# Shaping a nanobody against a helical bAvd-like protein

An aspartate stands out on the helical face of this target, a bacterial bAvd-like domain-containing protein: it is a negative charge set right beside a stretch of nonpolar side chains.

Target sequence: MAKEVDAITQIYDFVLWFIPKIDKFPRNRRFVLGDRIEVLTLEILELLIEAAYTRRKSTLLRTANLKLEKLRYLVRLAKDLQAINLKAYGHAAKLLDGAGRSIGGWLKYSENEKPQASV

Starting nanobody (VHH): QVQLQESGGGLVQPGGSLRLSCAASGFLSSSLSLRWYRQAPGEEREFVAFIVNVGGITNYADSVKGRFTISRDNGKNTLYLQMNSLKPEDTAVYFCVALARDGVHSWGQGTQVTVSS

The predicted pose of the binder on its target:
């Protein structure tokens, strides 16, 4: 199964599952922490979709990977500030780990093709 | 920065329909996500629906699923909420909201929807 399809699908599913939880954050968390999480999540999705249509995709995938690391920390902060419970955090962490593996695999594949594929 | 203005609210009988519009003064396509919220008197603002810019992902509050449809027209720079099978419980001020890439959200002023016999 193609790594790009897995990565895009996994982030897409995270959007569907997690963003509704942001809309249930306490008021004092929603428009500070919730907005930051949503921005990172949607930017990752945009980068992955763009990478599927771009030959020079390694920069896009590295940027998505770095944003995913930031997202992991903000989701943990959401748990620590009680905007999500421990069960939701565990599930979110599992989903983000899966997405990270898929993005990392896609990046490795794209770098192995780079010497000839830069056209 | 986008500035938002809602319209299309009004008085409607139960079972009726309305379409809300949210006109934007900046490029709506530069926003990451768009939402409708509503607020009934004496209550907190309640999420109604969202649409994500990339991929067109939509989702809805359980209370409106199957009755409401969020959409946008980037050519007209407008967000819509089609509301069908309206109930008295849908009575509220409806707000559109845009989330920008810098994490700033912009709110409209709201439009009143009243569902009453």
């Amino acid at each position: 199964m193609a790594k790009e399809v897995d990565a895009i699908t996994q982030i897409y599913d995270f959007v569907l599952w997690f963003i509704p939880k942001i809309d249930k954050f306490p008021r004092n968390r929603r428009f500070v922490l919730g907005d930051r999480i949503e921005v990172l999540t949607l930017e990752i999705l945009e980068l992955l979709i763009e990478a599927a249509y771009t030959r020079r995709k390694s920069t896009l995938l590295r940027t998505a990977n770095l944003k995913l690391e930031k997202l992991r920390y903000l989701v943990r902060l959401a748990k620590d500030l009680q905007a999500i419970n421990l069960k939701a955090y565990g599930h979110a962490a599992k989903l983000l780990d899966g997405a990270g593996r898929s993005i990392g695999g896609w990046l490795k594949y794209s770098e192995n093709e780079k010497p000839q594929a830069s056209v | 920065q986008v500035q938002l203005q809602e319209s299309g609210g009004g008085l409607v009988q139960p079972g009726g329909s309305l379409r809300l519009s949210c006109a934007a003064s900046g490029f709506l396509s530069s926003s990451l996500s768009l939402r409708w919220y509503r607020q009934a008197p004496g209550e907190e603002r309640e999420f109604v629906a969202f649409i994500v810019n990339v991929g067109g992902i939509t989702n809805y509050a359980d209370s409106v699923k199957g009755r409401f449809t969020i959409s946008r027209d980037n050519g007209k720079n407008t967000l819509y909420l089609q509301m069908n099978s309206l109930k008295p419980e849908d009575t509220a001020v409806y707000f559109c909201v845009a989330l920008a890439r810098d994490g700033v959200h912009s709110w409209g002023q709201g439009t009143q929807v009243t569902v009453s016999s």

That aspartate is the target's D23, with I19 and P20 nearby and the acidic D35, E38 and E46 on another stretch of helix. Residues are numbered sequentially along each chain, not by an antibody scheme. All structures and effects here are computed, with predicted complexes judged at their interface, and none is measured. Each step mutates the parent, meaning the best design so far, and is compared with it.

## CDR1 and CDR3 against the helices

Problem: What does S33->L do in the binder's CDR1?

Solution: It is predicted to weaken binding, and is not kept. The serine hydrogen-bonds to target E38, whereas leucine can only lean against target L42. Binder R35, V54 and I57 also lose some packing, so the new nonpolar contact appears to be a poor trade.

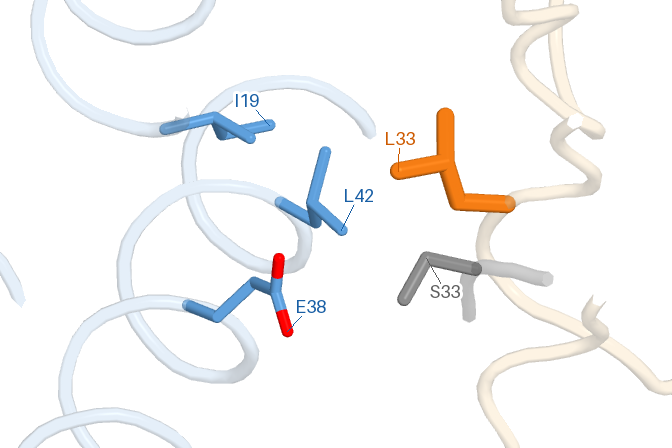
S33->L near target I19, E38 and L42, with the old side chain in gray, the new one in orange and target residues in blue. Dashes in these pictures mark polar contacts in a single prediction; the text follows the consensus of the predictions, so the two can differ.

Problem: How does R35->H fare, further along CDR1?

Solution: It is expected to reduce affinity sharply, so arginine stays. Binder R35 forms salt bridges with target D23 and E38. Histidine is shorter and mostly neutral, probably unable to span these acids, and the variant cannot be placed reliably on the target.

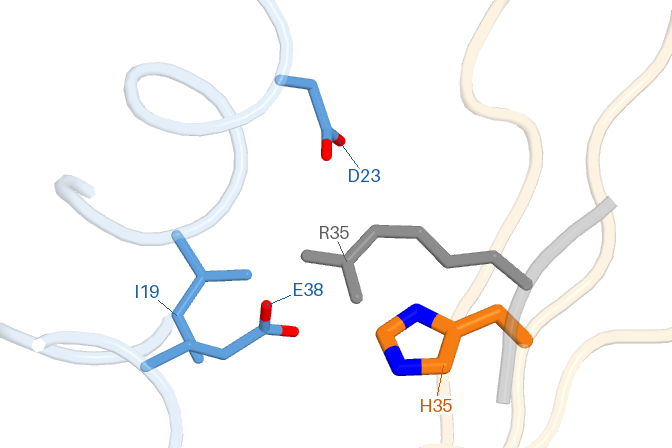
R35->H with target I19, D23 and E38.

Problem: What follows from L32->I in CDR1?

Solution: Predicted affinity is essentially unchanged, and the parent stands. Both isomers rest against target V39 and L42, which suggests that this nonpolar patch tolerates either branching pattern.

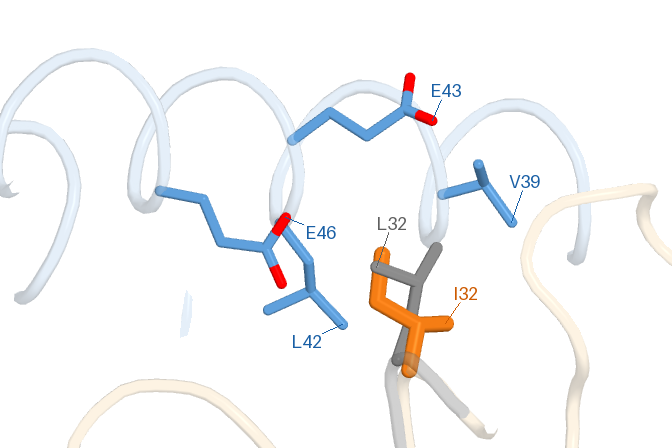
L32->I with target V39, L42, E43 and E46.

Problem: What is the effect of S33->R in CDR1?

Solution: The predicted effect is strongly negative, and the mutation is dropped. Arginine could in principle pair with target E38, the serine's hydrogen-bond partner, but no dependable binding arrangement emerges. The long side chain may simply not fit.

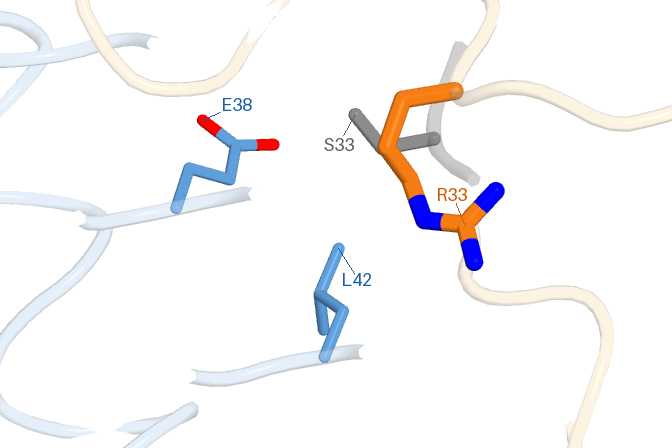
S33->R near target E38 and L42, with the variant laid onto the parent's pose.

Problem: What happens with H105->R in the binder's CDR3?

Solution: It is expected to enhance affinity, and the variant becomes the parent. Histidine lies against target F31 and hydrogen-bonds to target D35. Arginine instead packs against D35 and forms salt bridges with it and with target D23. A full positive charge with a long reach seems to suit this acidic area.

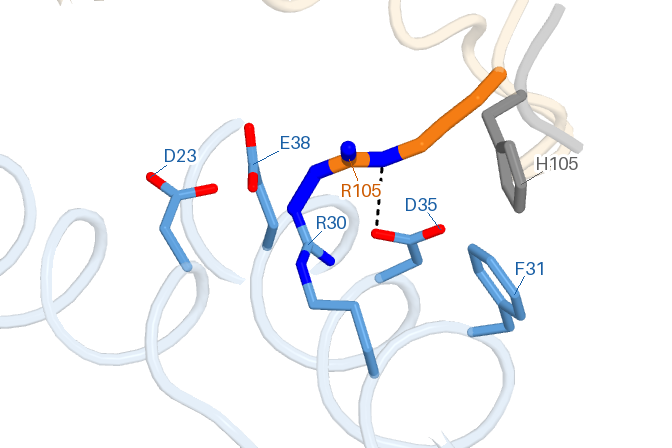
H105->R with target D23, R30, F31, D35 and E38.

Problem: How does the new parent respond to S33->M in CDR1?

Solution: The variant is predicted to bind far more weakly and is set aside. Methionine reaches target I19 and L42 but gives up the hydrogen bond to target E38. Binder R105 gains a salt bridge to E38, while binder F47, I57 and L99 lose some packing. Together with leucine and arginine, this suggests that position 33 needs a small polar side chain.

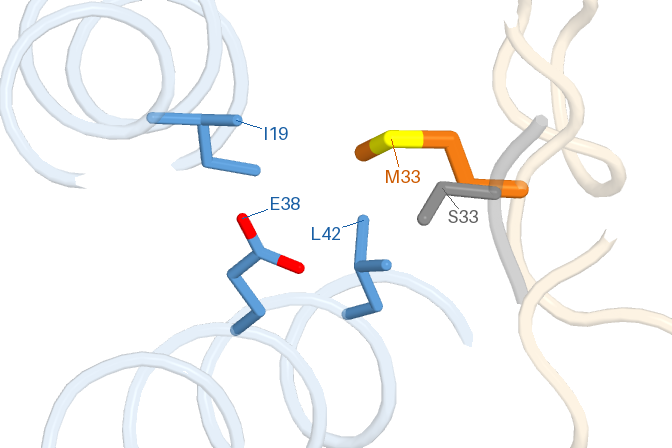
S33->M with target I19, E38 and L42.

Problem: What comes of R105->W in CDR3?

Solution: It is predicted to weaken binding greatly, so R105 remains. Tryptophan is bulky and neutral and cannot reproduce the salt bridges to target D23 and D35. The modelled placement of the binder becomes uncertain.

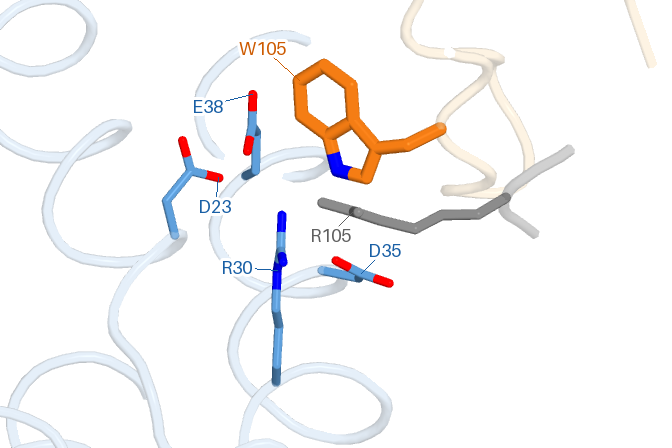
R105->W with target D23, R30, D35 and E38.

## CDR2 and the neighbouring loops

Problem: What does F50->H do in the binder's CDR2?

Solution: The variant is predicted to bind more tightly and takes over as parent. Phenylalanine makes only nonpolar contacts, with target I19 and P20. Histidine still touches I19, now also meets target D23, and hydrogen-bonds to D23 and target E38. In addition, binder V52 reaches I19 and binder N59 hydrogen-bonds to D23. A polar ring seems well matched to this border between nonpolar and acidic surface.

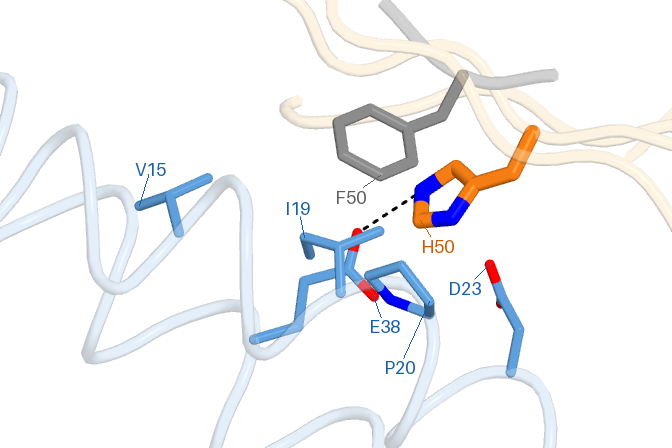
F50->H with target V15, I19, P20, D23 and E38.

Problem: How does G103->T in CDR3 turn out?

Solution: The predicted effect is strongly negative, and glycine is retained. Binder G103 only grazes target D35 and V39, yet the threonine variant has no trustworthy placement. A branched side chain may crowd the interface, or the loop may need a backbone shape that glycine adopts more easily.

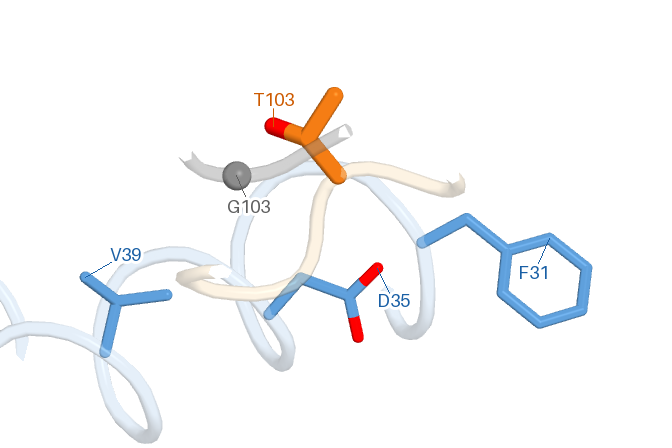
G103->T near target F31, D35 and V39, with the variant laid onto the parent's pose.

Problem: What is the result of S31->I in CDR1?

Solution: It is predicted to strengthen binding and is carried forward in the new parent. Neither serine nor isoleucine keeps a steady hold on the target, so the contacts do not explain the gain. An indirect effect on loop shape is one possibility.

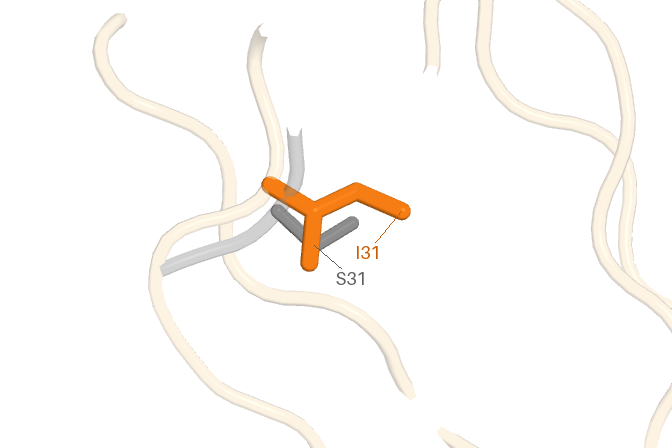
S31->I, with no target residue close enough to be drawn.

Problem: What does G55->A bring to CDR2?

Solution: Affinity is expected to stay about level, and the parent is kept. Glycine just brushes target Y12, while alanine's methyl group sits against it. Elsewhere, a backbone hydrogen bond between framework R45 and target R27 disappears, which may offset the added contact.

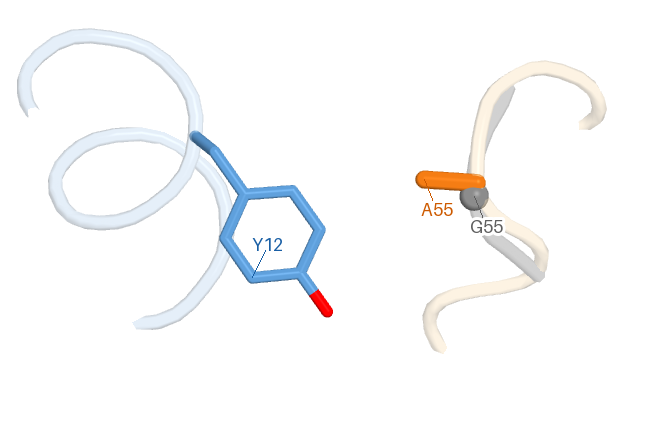
G55->A beside target Y12.

Problem: What happens when H50->F returns the original residue to this CDR2 position?

Solution: It is expected to reduce affinity, so histidine stays. Phenylalanine regains target P20 but cannot hydrogen-bond to target D23 or E38. The surroundings shift too: binder Y37 gains a hydrogen bond to D23, for example, while binder V52 loses target I19. The preference for histidine thus holds with I31 present in the binder.

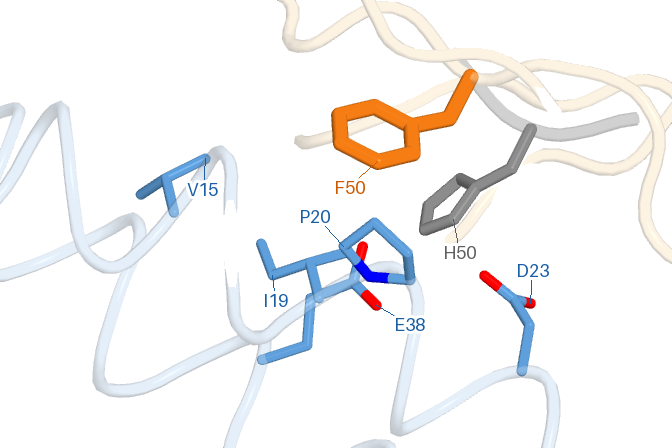
H50->F with target V15, I19, P20, D23 and E38.

## Charged and nonpolar contacts across the site

Problem: How does R35->N in CDR1 compare with the parent?

Solution: The variant is predicted to bind much more weakly and is discarded. The salt bridges to target D23 and E38 vanish, and asparagine finds no lasting contact in their place. Binder R105 also ends up near the like-charged target R30. As with histidine, polarity without arginine's length and charge appears insufficient.

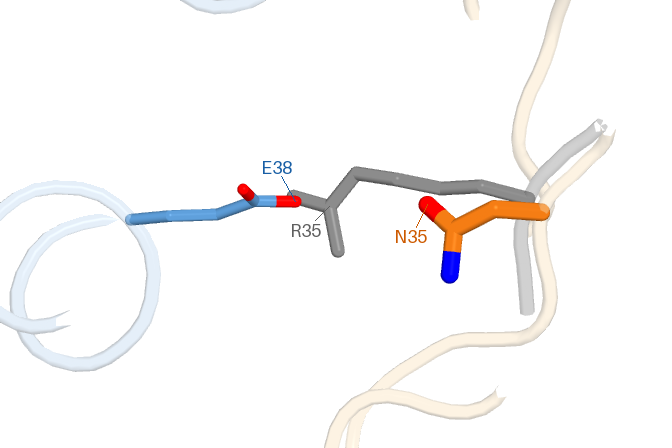
R35->N near target E38, with the parent laid onto the variant's pose.

Problem: What is the effect of R101->F in CDR3?

Solution: It is expected to reduce affinity greatly, and is not adopted. Binder R101 forms a salt bridge with target E46, which an uncharged aromatic ring cannot replace. The variant's position on the target is uncertain, suggesting that this charge pair helps anchor the loop.

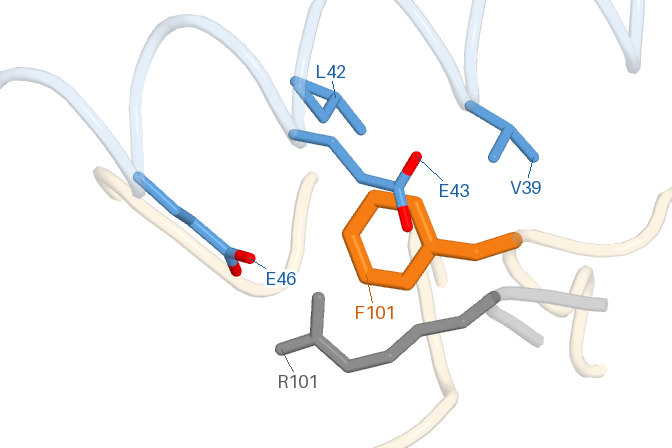
R101->F near target V39, L42, E43 and E46, with the variant laid onto the parent's pose.

Problem: What follows from L32->D in CDR1?

Solution: The predicted effect is large and negative, so leucine stays. Aspartate still touches target L42 but loses target V39, and it brings a negative charge close to target E46. Poorer nonpolar coverage and charge repulsion probably both contribute.

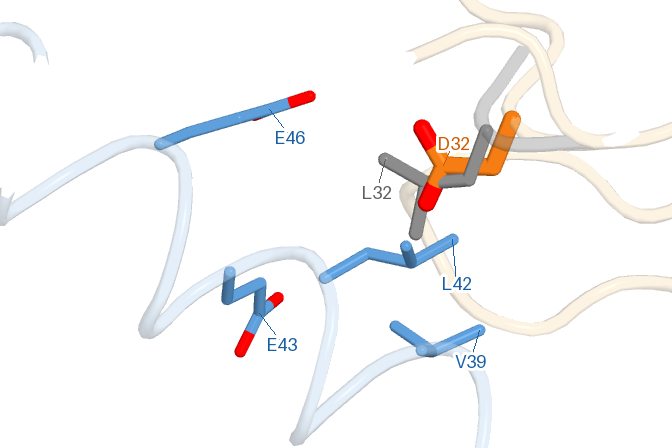
L32->D with target V39, L42, E43 and E46.

Problem: And what about L32->P at the same position?

Solution: It is predicted to weaken binding, though less severely than aspartate, and is not kept. Proline loses target V39 and scarcely reaches target L42. Since isoleucine is tolerated, the position seems to need a nonpolar side chain large enough to cover both.

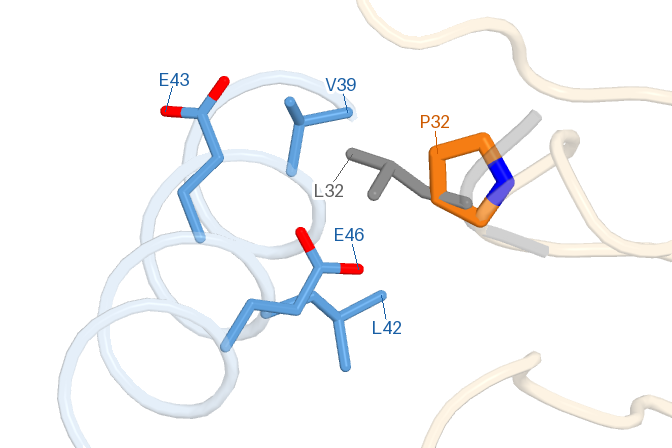
L32->P with target V39, L42, E43 and E46.

Problem: How does V52->N fare in CDR2?

Solution: The variant is predicted to bind far more weakly, leaving the parent in place. Valine contacts target I19 and L42, whereas asparagine keeps only L42. Binder H50 also loses its packing and hydrogen bond with target D23. A polar amide probably suits this greasy spot poorly and unsettles its neighbour.

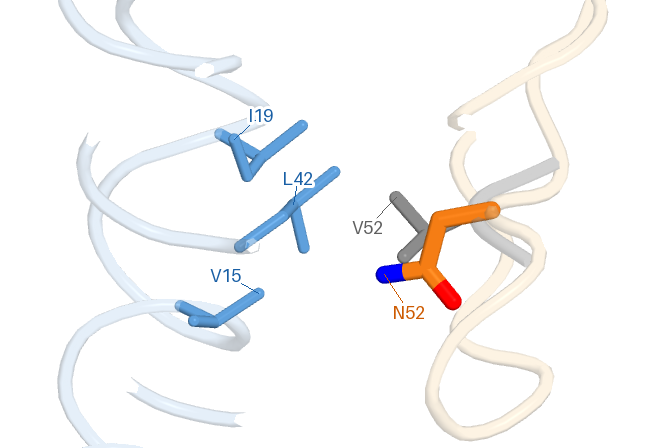
V52->N with target V15, I19 and L42.

Problem: What does R105->M do in CDR3?

Solution: It is expected to reduce affinity sharply, and arginine is retained. In this parent, R105 lies against target F31 and D35 and forms a salt bridge with D35. Methionine is long and flexible but neutral, and the variant yields no reliable complex. With histidine and tryptophan also falling short of arginine, positive charge is the likely advantage.

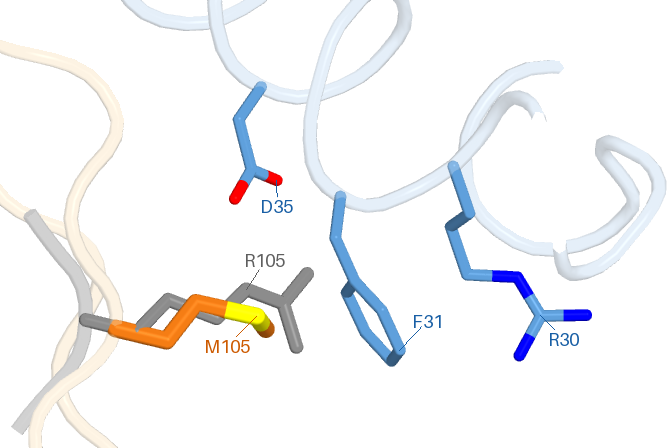
R105->M near target R30, F31 and D35, with the variant laid onto the parent's pose.

## The resulting interface

The best design carries S31->I + F50->H + H105->R. It is predicted to bind far more tightly than the starting nanobody, and its interface is modelled with confidence.

Final sequence: QVQLQESGGGLVQPGGSLRLSCAASGFLSSILSLRWYRQAPGEEREFVAHIVNVGGITNYADSVKGRFTISRDNGKNTLYLQMNSLKPEDTAVYFCVALARDGVRSWGQGTQVTVSS

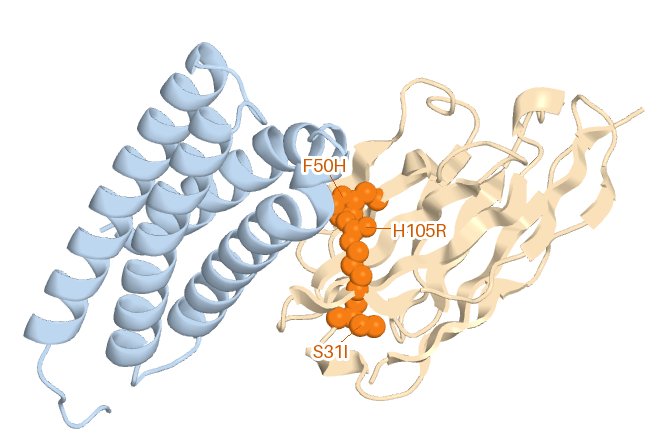
The whole final complex, with the target in pale blue, the binder in pale orange and the side chains that differ from the start as orange spheres.

The predictions favor a binder that meets the target's acids with arginines: R35 for D23 and E38, R101 for E46, and R105 for D35. They also favor hydrogen-bonding partners nearby, with a small serine at binder position 33 for target E38 and a histidine at position 50 for target D23 and E38.

The nonpolar surface calls for aliphatic side chains: leucine or isoleucine at binder position 32 over target V39 and L42, and valine at 52 against target I19 and L42. Binder V54, I57 and L99 add further packing, and framework E44 pairs with target R27, though none of these binder positions is varied here. Isoleucine is favored over serine at binder position 31, for reasons the contacts leave open.

The changes to avoid, according to the predictions, are replacing those arginines with neutral residues, enlarging binder S33 or G103, putting an acid or proline at 32, and placing a polar amide at 52.